# A nanobody on a β-helix face: charge at the edges, aromatics in between

The target was a right-handed β-helix region from an unclassified *Fibrobacter*, and the binder was a nanobody of 119 residues. The face they shared poses a mixed chemical problem. Lysines and arginines sit close to aspartates and glutamates, while Phe87, Trp70, Met117 and Tyr143 offer greasy or aromatic surface between them. A binder has to answer the charges without giving up contact with the rings.

Structures and outcomes alike are computed, not measured: each verdict below is a prediction about the interface, not a laboratory result.

Target sequence: MRSKNYENQIFTEKVEVLEGTSTFENCIFEKGVYIKGDNKRHFLVGGVVRANFLSCIFRSKGDEPCVALWTRAQGEFVGCKMSSDDFVPVRIDTGAHGVFRDCSIDYPAKRCGVAIMVAASGDFGNCRFCRFGEDSAEVEPVYFDAHDKEKTRFENCSFCKK

Starting binder sequence: QVKLQESGGGLVQPGESLTLSCAVSVRLSSIYTMGWYRQAPGKQREMVASITRSGSTEYLDSVKGRFTVSRDNTKNTVKLQMNSLKPEDTAIYYCNALLDVRGKTEYYWGQGTQVTVSS

Computed backbone of the complex, before any changes:
């Protein structure tokens, strides 16, 4: 198991977290951050892939998310700001779980802000979801696969239009 | 309406190859991302591969180097080339797409195609 801590860094390239626990504080991500679990190791001691983000900024462009959690990975985001100019900023998929506290998520008007798929789930507390750009009407801030809705929570969250 | 139809599944021996195709009833330019997922009996469905409109790809770690996802604009399909197949790859394979439809983006699923790697 490997653990790595990063502070006050700017990541200009794609970031992949593939094993162990990584922590990022006051970092800026200019491309997608991908946190990927492993079905073979998930149940082993220390086999869960985890990433924790404190006061980080995610500014992705084009068809990349700000963050993607895949294959049972676990992420925690505290005081983070996420914006994407043309894509869904947050994806949680294949049994992954994300915890978001005091986060701001800005997303394009014709996208959802978060896509939760295939037994994935999220826990959002004190988060602000803001749509920007021209209204295309009636796009929900969160997309759910048909089976996943009951495992996701929202508490004290607000939705705005910029 | 938007339809996704997988094809190319079958029964093969370990070490052999298969190509899956996902035919999409709308232009590929409307597809922001295409994902291939699989579900083995008694297991949870999992993402296997994805490809974005710009051609960026992502893979499940256990298939990286063996599987390749690509777009075929001439046939309006997205393909999954599966090489060096193993019994653990046995599953129903589904395509999924994030599409622009009438000015908004929605996710669609295909019905699946069976891949069996045995003996």
């Amino acid at each position: 198991m490997r653990s790595k801590n990063y502070e006050n860094q700017i990541f200009t390239e794609k970031v992949e977290v593939l094993e162990g626990t990584s922590t990022f504080e006051n970092c800026i991500f200019e491309k997608g951050v991908y946190i990927k679990g492993d079905n073979k190791r998930h149940f082993l001691v220390g086999g869960v892939v985890r990433a924790n983000f404190l006061s980080c900024i995610f500014r992705s462009k084009g068809d990349e998310p700000c963050v993607a959690l895949w294959t049972r990975a676990q992420g925690e985001f505290v005081g983070c700001k996420m914006s994407s100019d043309d894509f869904v900023p947050v994806r949680i998929d294949t049994g992954a779980h994300g915890v978001f506290r005091d986060c701001s998520i800005d997303y394009p008007a014709k996208r959802c802000g978060v896509a939760i798929m295939v037994a994935a789930s999220g826990d959002f507390g004190n988060c602000r979801f803001c749509r920007f750009g021209e209204d295309s009407a009636e796009v929900e801030p969160v997309y759910f696969d048909a089976h996943d809705k009951e495992k996701t929570r929202f508490e004290n969250c607000s939705f705005c239009k910029k | 309406q938007v339809k996704l139809q997988e094809s190319g599944g079958g029964l093969v021996q370990p070490g052999e190859s298969l190509t899956l195709s996902c035919a999409v009833s709308v232009r590929l330019s409307s597809i922001y991302t295409m994902g291939w997922y699989r579900q083995a009996p008694g297991k949870q469905r999992e993402m296997v591969a994805s490809i974005t409109r710009s051609g960026s790809t992502e893979y499940l770690d256990s298939v990286k180097g063996r599987f390749t996802v690509s777009r075929d604009n001439t046939k309006n399909t997205v393909k999954l080339q599966m090489n060096s197949l193993k019994p653990e790859d046995t599953a129903i394979y589904y395509c999924n797409a994030l599409l622009d439809v009438r000015g908004k983006t929605e996710y669609y699923w295909g019905q699946g195609t069976q891949v069996t790697v045995s003996s």

Residues are numbered sequentially along each chain, so antibody numbering schemes do not apply.

In the starting design, the binder's Glu58 faced Lys14 and Lys36 of the target, and its Asp100 faced Arg111. Tyr32, Thr33 and Leu98 gathered around Phe87, while Tyr107 covered Ala115, Met117 and Tyr143. Each mutant was compared with the baseline, meaning the best design up to that point.

## CDR2 beside the target's lysines

Carrying E58M, the nanobody was probably a far weaker binder than the baseline, which stayed in place. Glu58, in CDR2, had formed salt bridges with the target's Lys14 and Lys36 and rested against Tyr34 and Trp70, despite having acidic Glu16 nearby. Met58 could not be placed with confidence. The likely reason is charge: methionine cannot pair with two lysines.

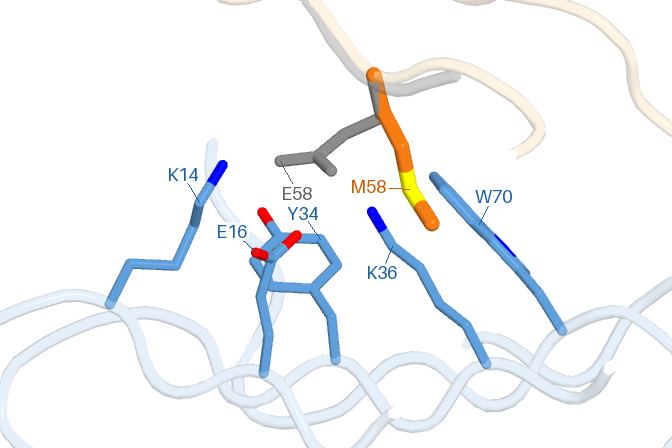
E58M laid onto the earlier design's pose, with the old side chain in gray, the new one in orange and the target's Lys14, Glu16, Tyr34, Lys36 and Trp70 in blue. Here and below, any dashes link polar atoms that lie close in one sampled model; the description keeps to bonds found in a majority of the models.

## CDR1 and CDR3 around Phe87 and the arginines

Next, T33Y was examined in CDR1. Predicted binding was about the same with it, and the baseline was kept. Thr33 had touched the target's Phe87; Tyr33 kept that contact and added Arg91. Elsewhere in the binder, Tyr107 gained an H-bond to Arg91 and Trp109 one to Asp145. The contacts do not explain why these additions brought no predicted benefit.

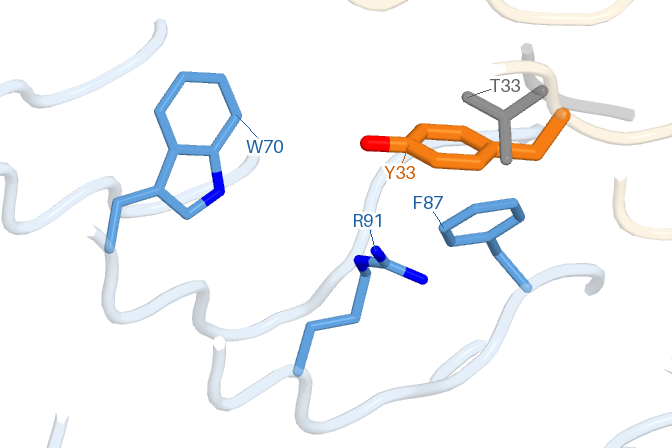
T33Y beside the target's Trp70, Phe87 and Arg91.

The way I see it, T105F was a loss for predicted binding, and it was not carried forward. The side chain of Thr105, in CDR3, had made H-bonds to the backbone of the target's Lys110 and to Arg111. Phe105 lay against both residues but made neither H-bond. The probable cost was polarity, since a phenylalanine side chain has no conventional H-bonding group.

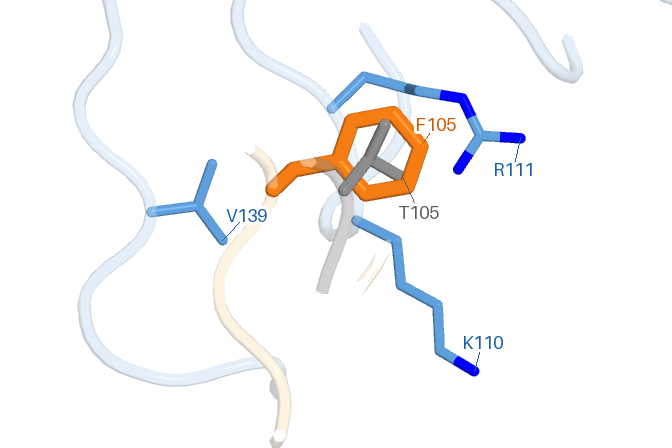
T105F beside the target's Lys110, Arg111 and Val139.

The predicted interaction between the target and the N96W mutant suffered badly, so the baseline stood. Asn96, in CDR3, had made only slight contact with the target's Met117, and the model gave no reliable position for Trp96. So little contact was at stake that the interface itself does not account for so large a drop.

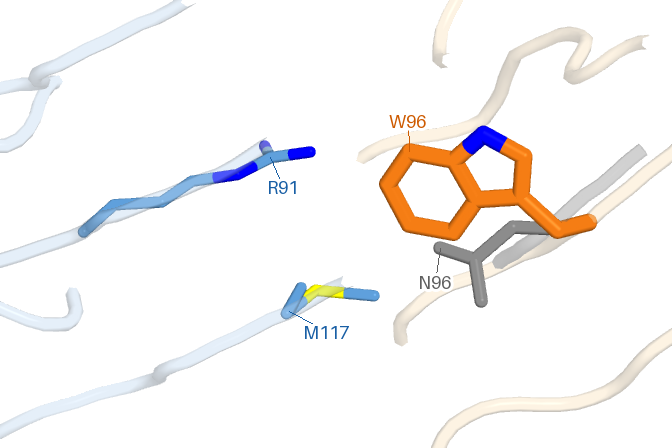
N96W beside the target's Arg91 and Met117.

Predicted affinity following T33Q, with the baseline as reference, was maintained, and the swap was not adopted. Gln33 still touched the target's Phe87, as Thr33 had, and gained an H-bond to Arg91. As with Tyr33, reaching Arg91 did not register as a predicted improvement, and the contacts do not say why.

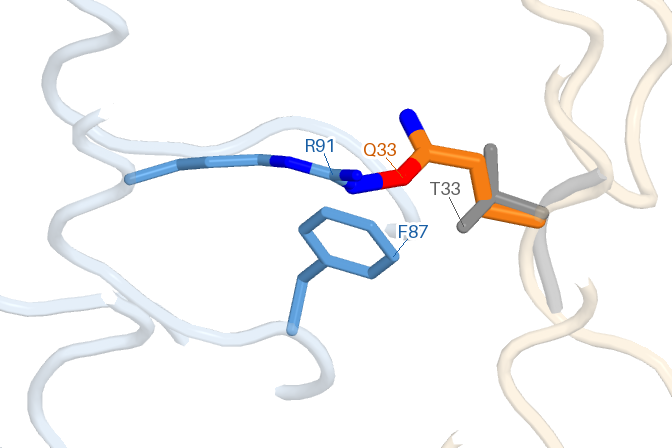
T33Q beside the target's Phe87 and Arg91.

Carrying N96S, the nanobody was probably a weaker binder than the baseline, which again remained. The slight touch of Asn96 on Met117 gave way to a serine whose placement was uncertain. Tryptophan is larger than asparagine and serine is smaller, yet both were predicted to lose. That hints that asparagine itself suited this spot, perhaps for reasons within the binder, though the contacts cannot confirm it.

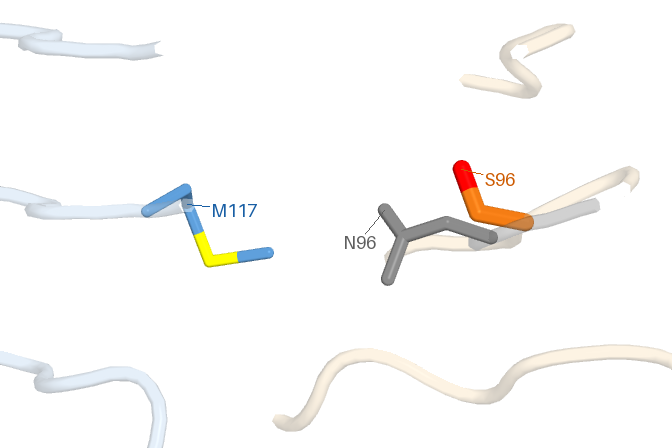
N96S beside the target's Met117.

D100V was examined further along CDR3. Predicted binding was diminished by it, and the baseline was retained. Asp100 had formed a salt bridge with the target's Arg111, whereas Val100 had no confidently modelled position. Loss of charge is the plausible cause, because valine cannot pair with an arginine.

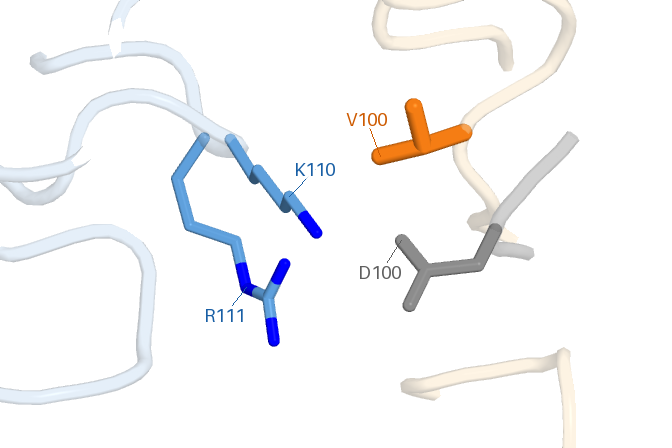
D100V beside the target's Lys110 and Arg111.

The way I see it, L98A was a gain for predicted binding, and it became the new baseline. Leu98, in CDR3, had rested against the target's Phe87; Ala98 kept no lasting contact with the target. The binder's Thr52 now touched Phe87, but Arg53 lost a backbone H-bond to Asp63 and Trp109 lost its contact with Met117. The tally of contacts does not explain the gain. A smaller side chain may have eased crowding near Phe87, but that is only an inference.

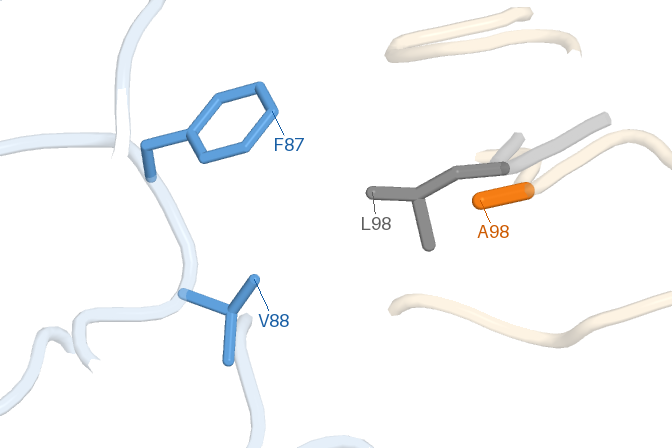
L98A beside the target's Phe87 and Val88.

## CDR1 and the outer part of CDR3

The predicted interaction between the target and the Y32K mutant suffered severely, and the swap was dropped. In the baseline, Tyr32 of CDR1 lay against Phe87 and Arg111 and made an H-bond to the backbone of Val88. Lys32 formed salt bridges with the target's Asp63 and Asp86 and an H-bond to the backbone of Asp86, yet Thr33 and Thr52 both lost their contact with Phe87. Placing a positive charge close to Arg111 probably contributed, and the new salt bridges did not make up for it.

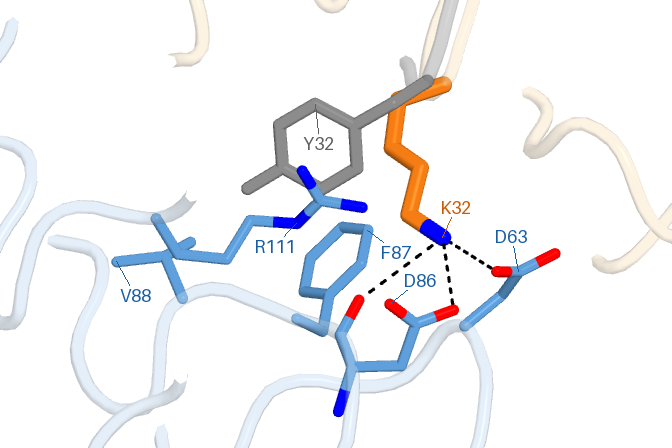
Y32K beside the target's Asp63, Asp86, Phe87, Val88 and Arg111.

Predicted affinity following G103Q, with the baseline as reference, was maintained; the baseline did not change. Gly103, in CDR3, had only grazed the target's Lys110. Gln103 was longer and reached toward Asp135 and Ser136 as well, but all of its contacts remained slight, which fits the flat result.

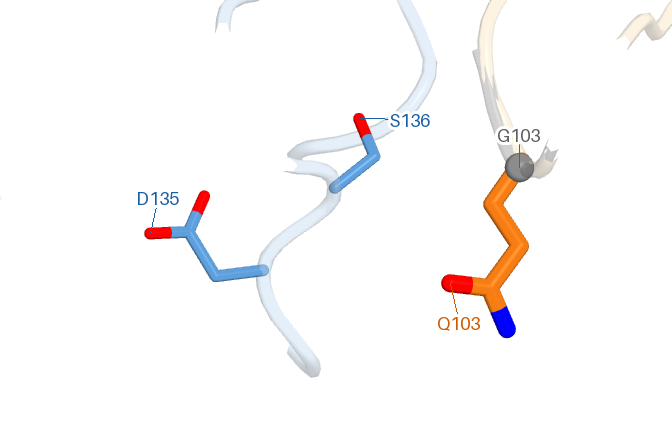
G103Q beside the target's Asp135 and Ser136.

## CDR2 over Trp70 and Asp63

Carrying Y59L, the nanobody was probably no different a binder from the baseline, which was left as it was. Tyr59, in CDR2, had brushed the target's Lys36 and Trp70, and Leu59 did the same. The binder's Met47 gained a backbone H-bond to Trp70. With so little contact at position 59 either way, the ring was probably not needed there.

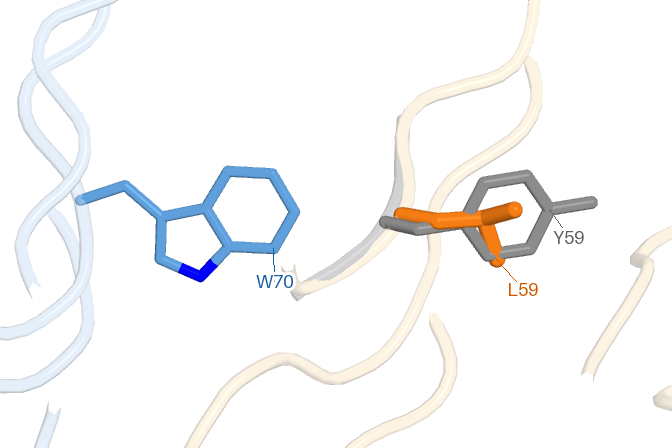
Y59L beside the target's Trp70.

R53K was examined a few residues earlier in CDR2. Predicted binding was essentially unaffected by it, and the baseline was kept. Arg53 had sat near the target's Arg111, like charge beside like. Lys53 made a backbone H-bond to Asp63 instead. Since both side chains are positively charged, the swap left the basic chemistry here much the same.

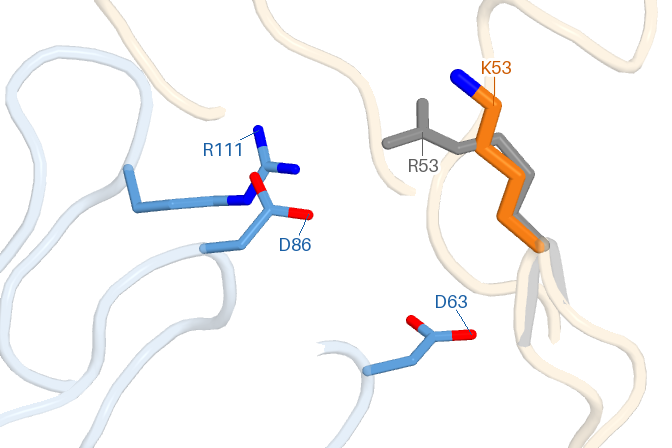
R53K beside the target's Asp63, Asp86 and Arg111.

## Phe87 from CDR1 and CDR2

The way I see it, T33L was a gain for predicted binding, and it was taken into the baseline alongside L98A. Thr33 had touched only the target's Phe87; Leu33 touched both Phe87 and Arg91, and the binder's Asp100 gained a salt bridge with Lys110. Tyrosine and glutamine had also reached Arg91 without benefit, though both were tried before L98A was in place. What sets leucine apart is a wholly nonpolar side chain, which probably suited the ring of Phe87.

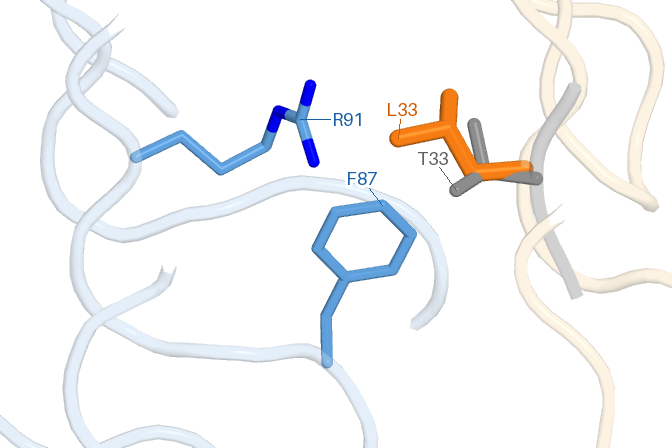
T33L beside the target's Phe87 and Arg91.

The predicted interaction between the target and the T52H mutant suffered, and the baseline stood. Thr52, in CDR2, had lain against Asp63 and Phe87. His52 touched the same two residues, and the binder's Trp109 gained contact with Asp145. Nothing in these contacts explains the loss.

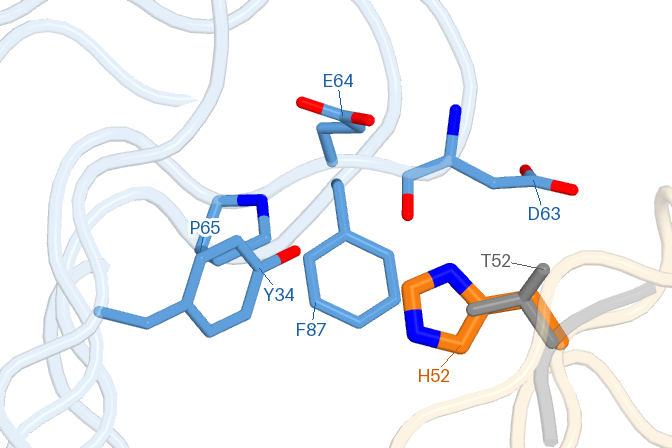
T52H beside the target's Tyr34, Asp63, Glu64, Pro65 and Phe87.

## CDR3 over Met117 and Tyr143

Predicted affinity following Y107E, with the baseline as reference, decreased, and the swap was not kept. Tyr107, in CDR3, had covered the target's Met117 and Tyr143. Glu107 still touched both and added a salt bridge with Arg91, while Tyr32 gained contact with Val88. Against that, Asp100 lost its salt bridge with Lys110, and Thr105 lost its backbone and side-chain H-bonds to the backbone of Lys110. A charged side chain probably suited this largely nonpolar patch less well than an aromatic one.

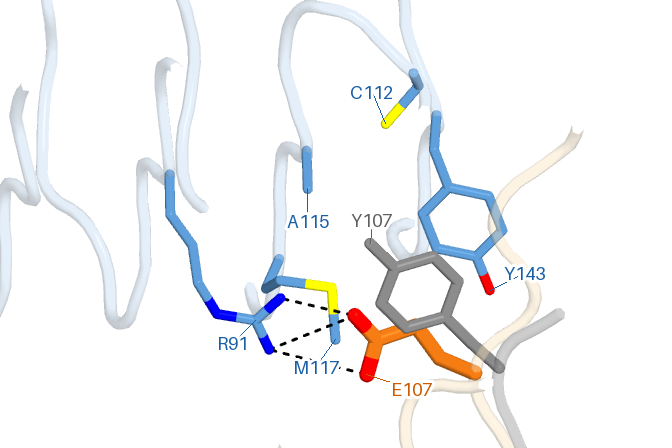
Y107E beside the target's Arg91, Cys112, Ala115, Met117 and Tyr143.

## The resulting design

The best design carried two swaps, L98A and T33L, and was predicted to bind far better than the starting nanobody. Its modelled interface was held with moderate confidence.

Final binder sequence: QVKLQESGGGLVQPGESLTLSCAVSVRLSSIYLMGWYRQAPGKQREMVASITRSGSTEYLDSVKGRFTVSRDNTKNTVKLQMNSLKPEDTAIYYCNAALDVRGKTEYYWGQGTQVTVSS

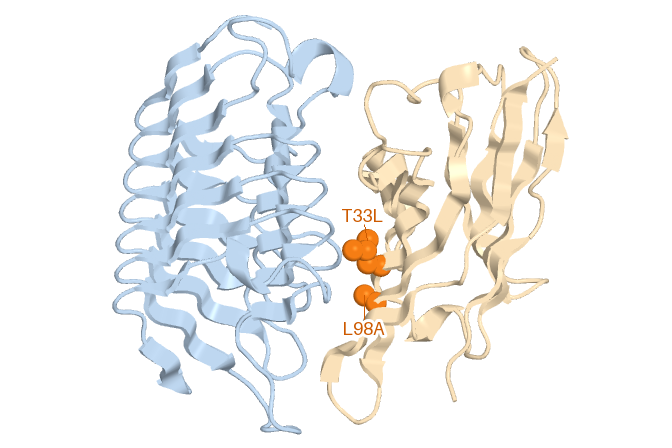
The whole final complex, with the target in pale blue, the binder in pale orange and the side chains that differ from the start as orange spheres.

## What this target wants from a binder

The predictions favored acidic side chains opposite the target's basic residues: glutamate at 58 for Lys14 and Lys36, and aspartate at 100 for Arg111. They also favored a small polar residue at 105, where threonine could H-bond beside Lys110 and Arg111.

Around Phe87, they favored tyrosine at 32, leucine at 33 and alanine rather than leucine at 98, so more bulk was not always better. Tyrosine at 107 suited Met117 and Tyr143 better than glutamate did. Asparagine at 96 and threonine at 52 were also best left alone, although the contacts do not show why. Positions 53, 59 and 103 tolerated the single swap tried at each.

The swaps to avoid were those that removed charge at 58 or 100, put lysine at 32, or gave up the H-bonding side chain at 105. A new salt bridge or H-bond was no guarantee of a predicted gain: Lys32 and Glu107 both formed salt bridges and still lost ground, and Gln33 gained an H-bond to no effect.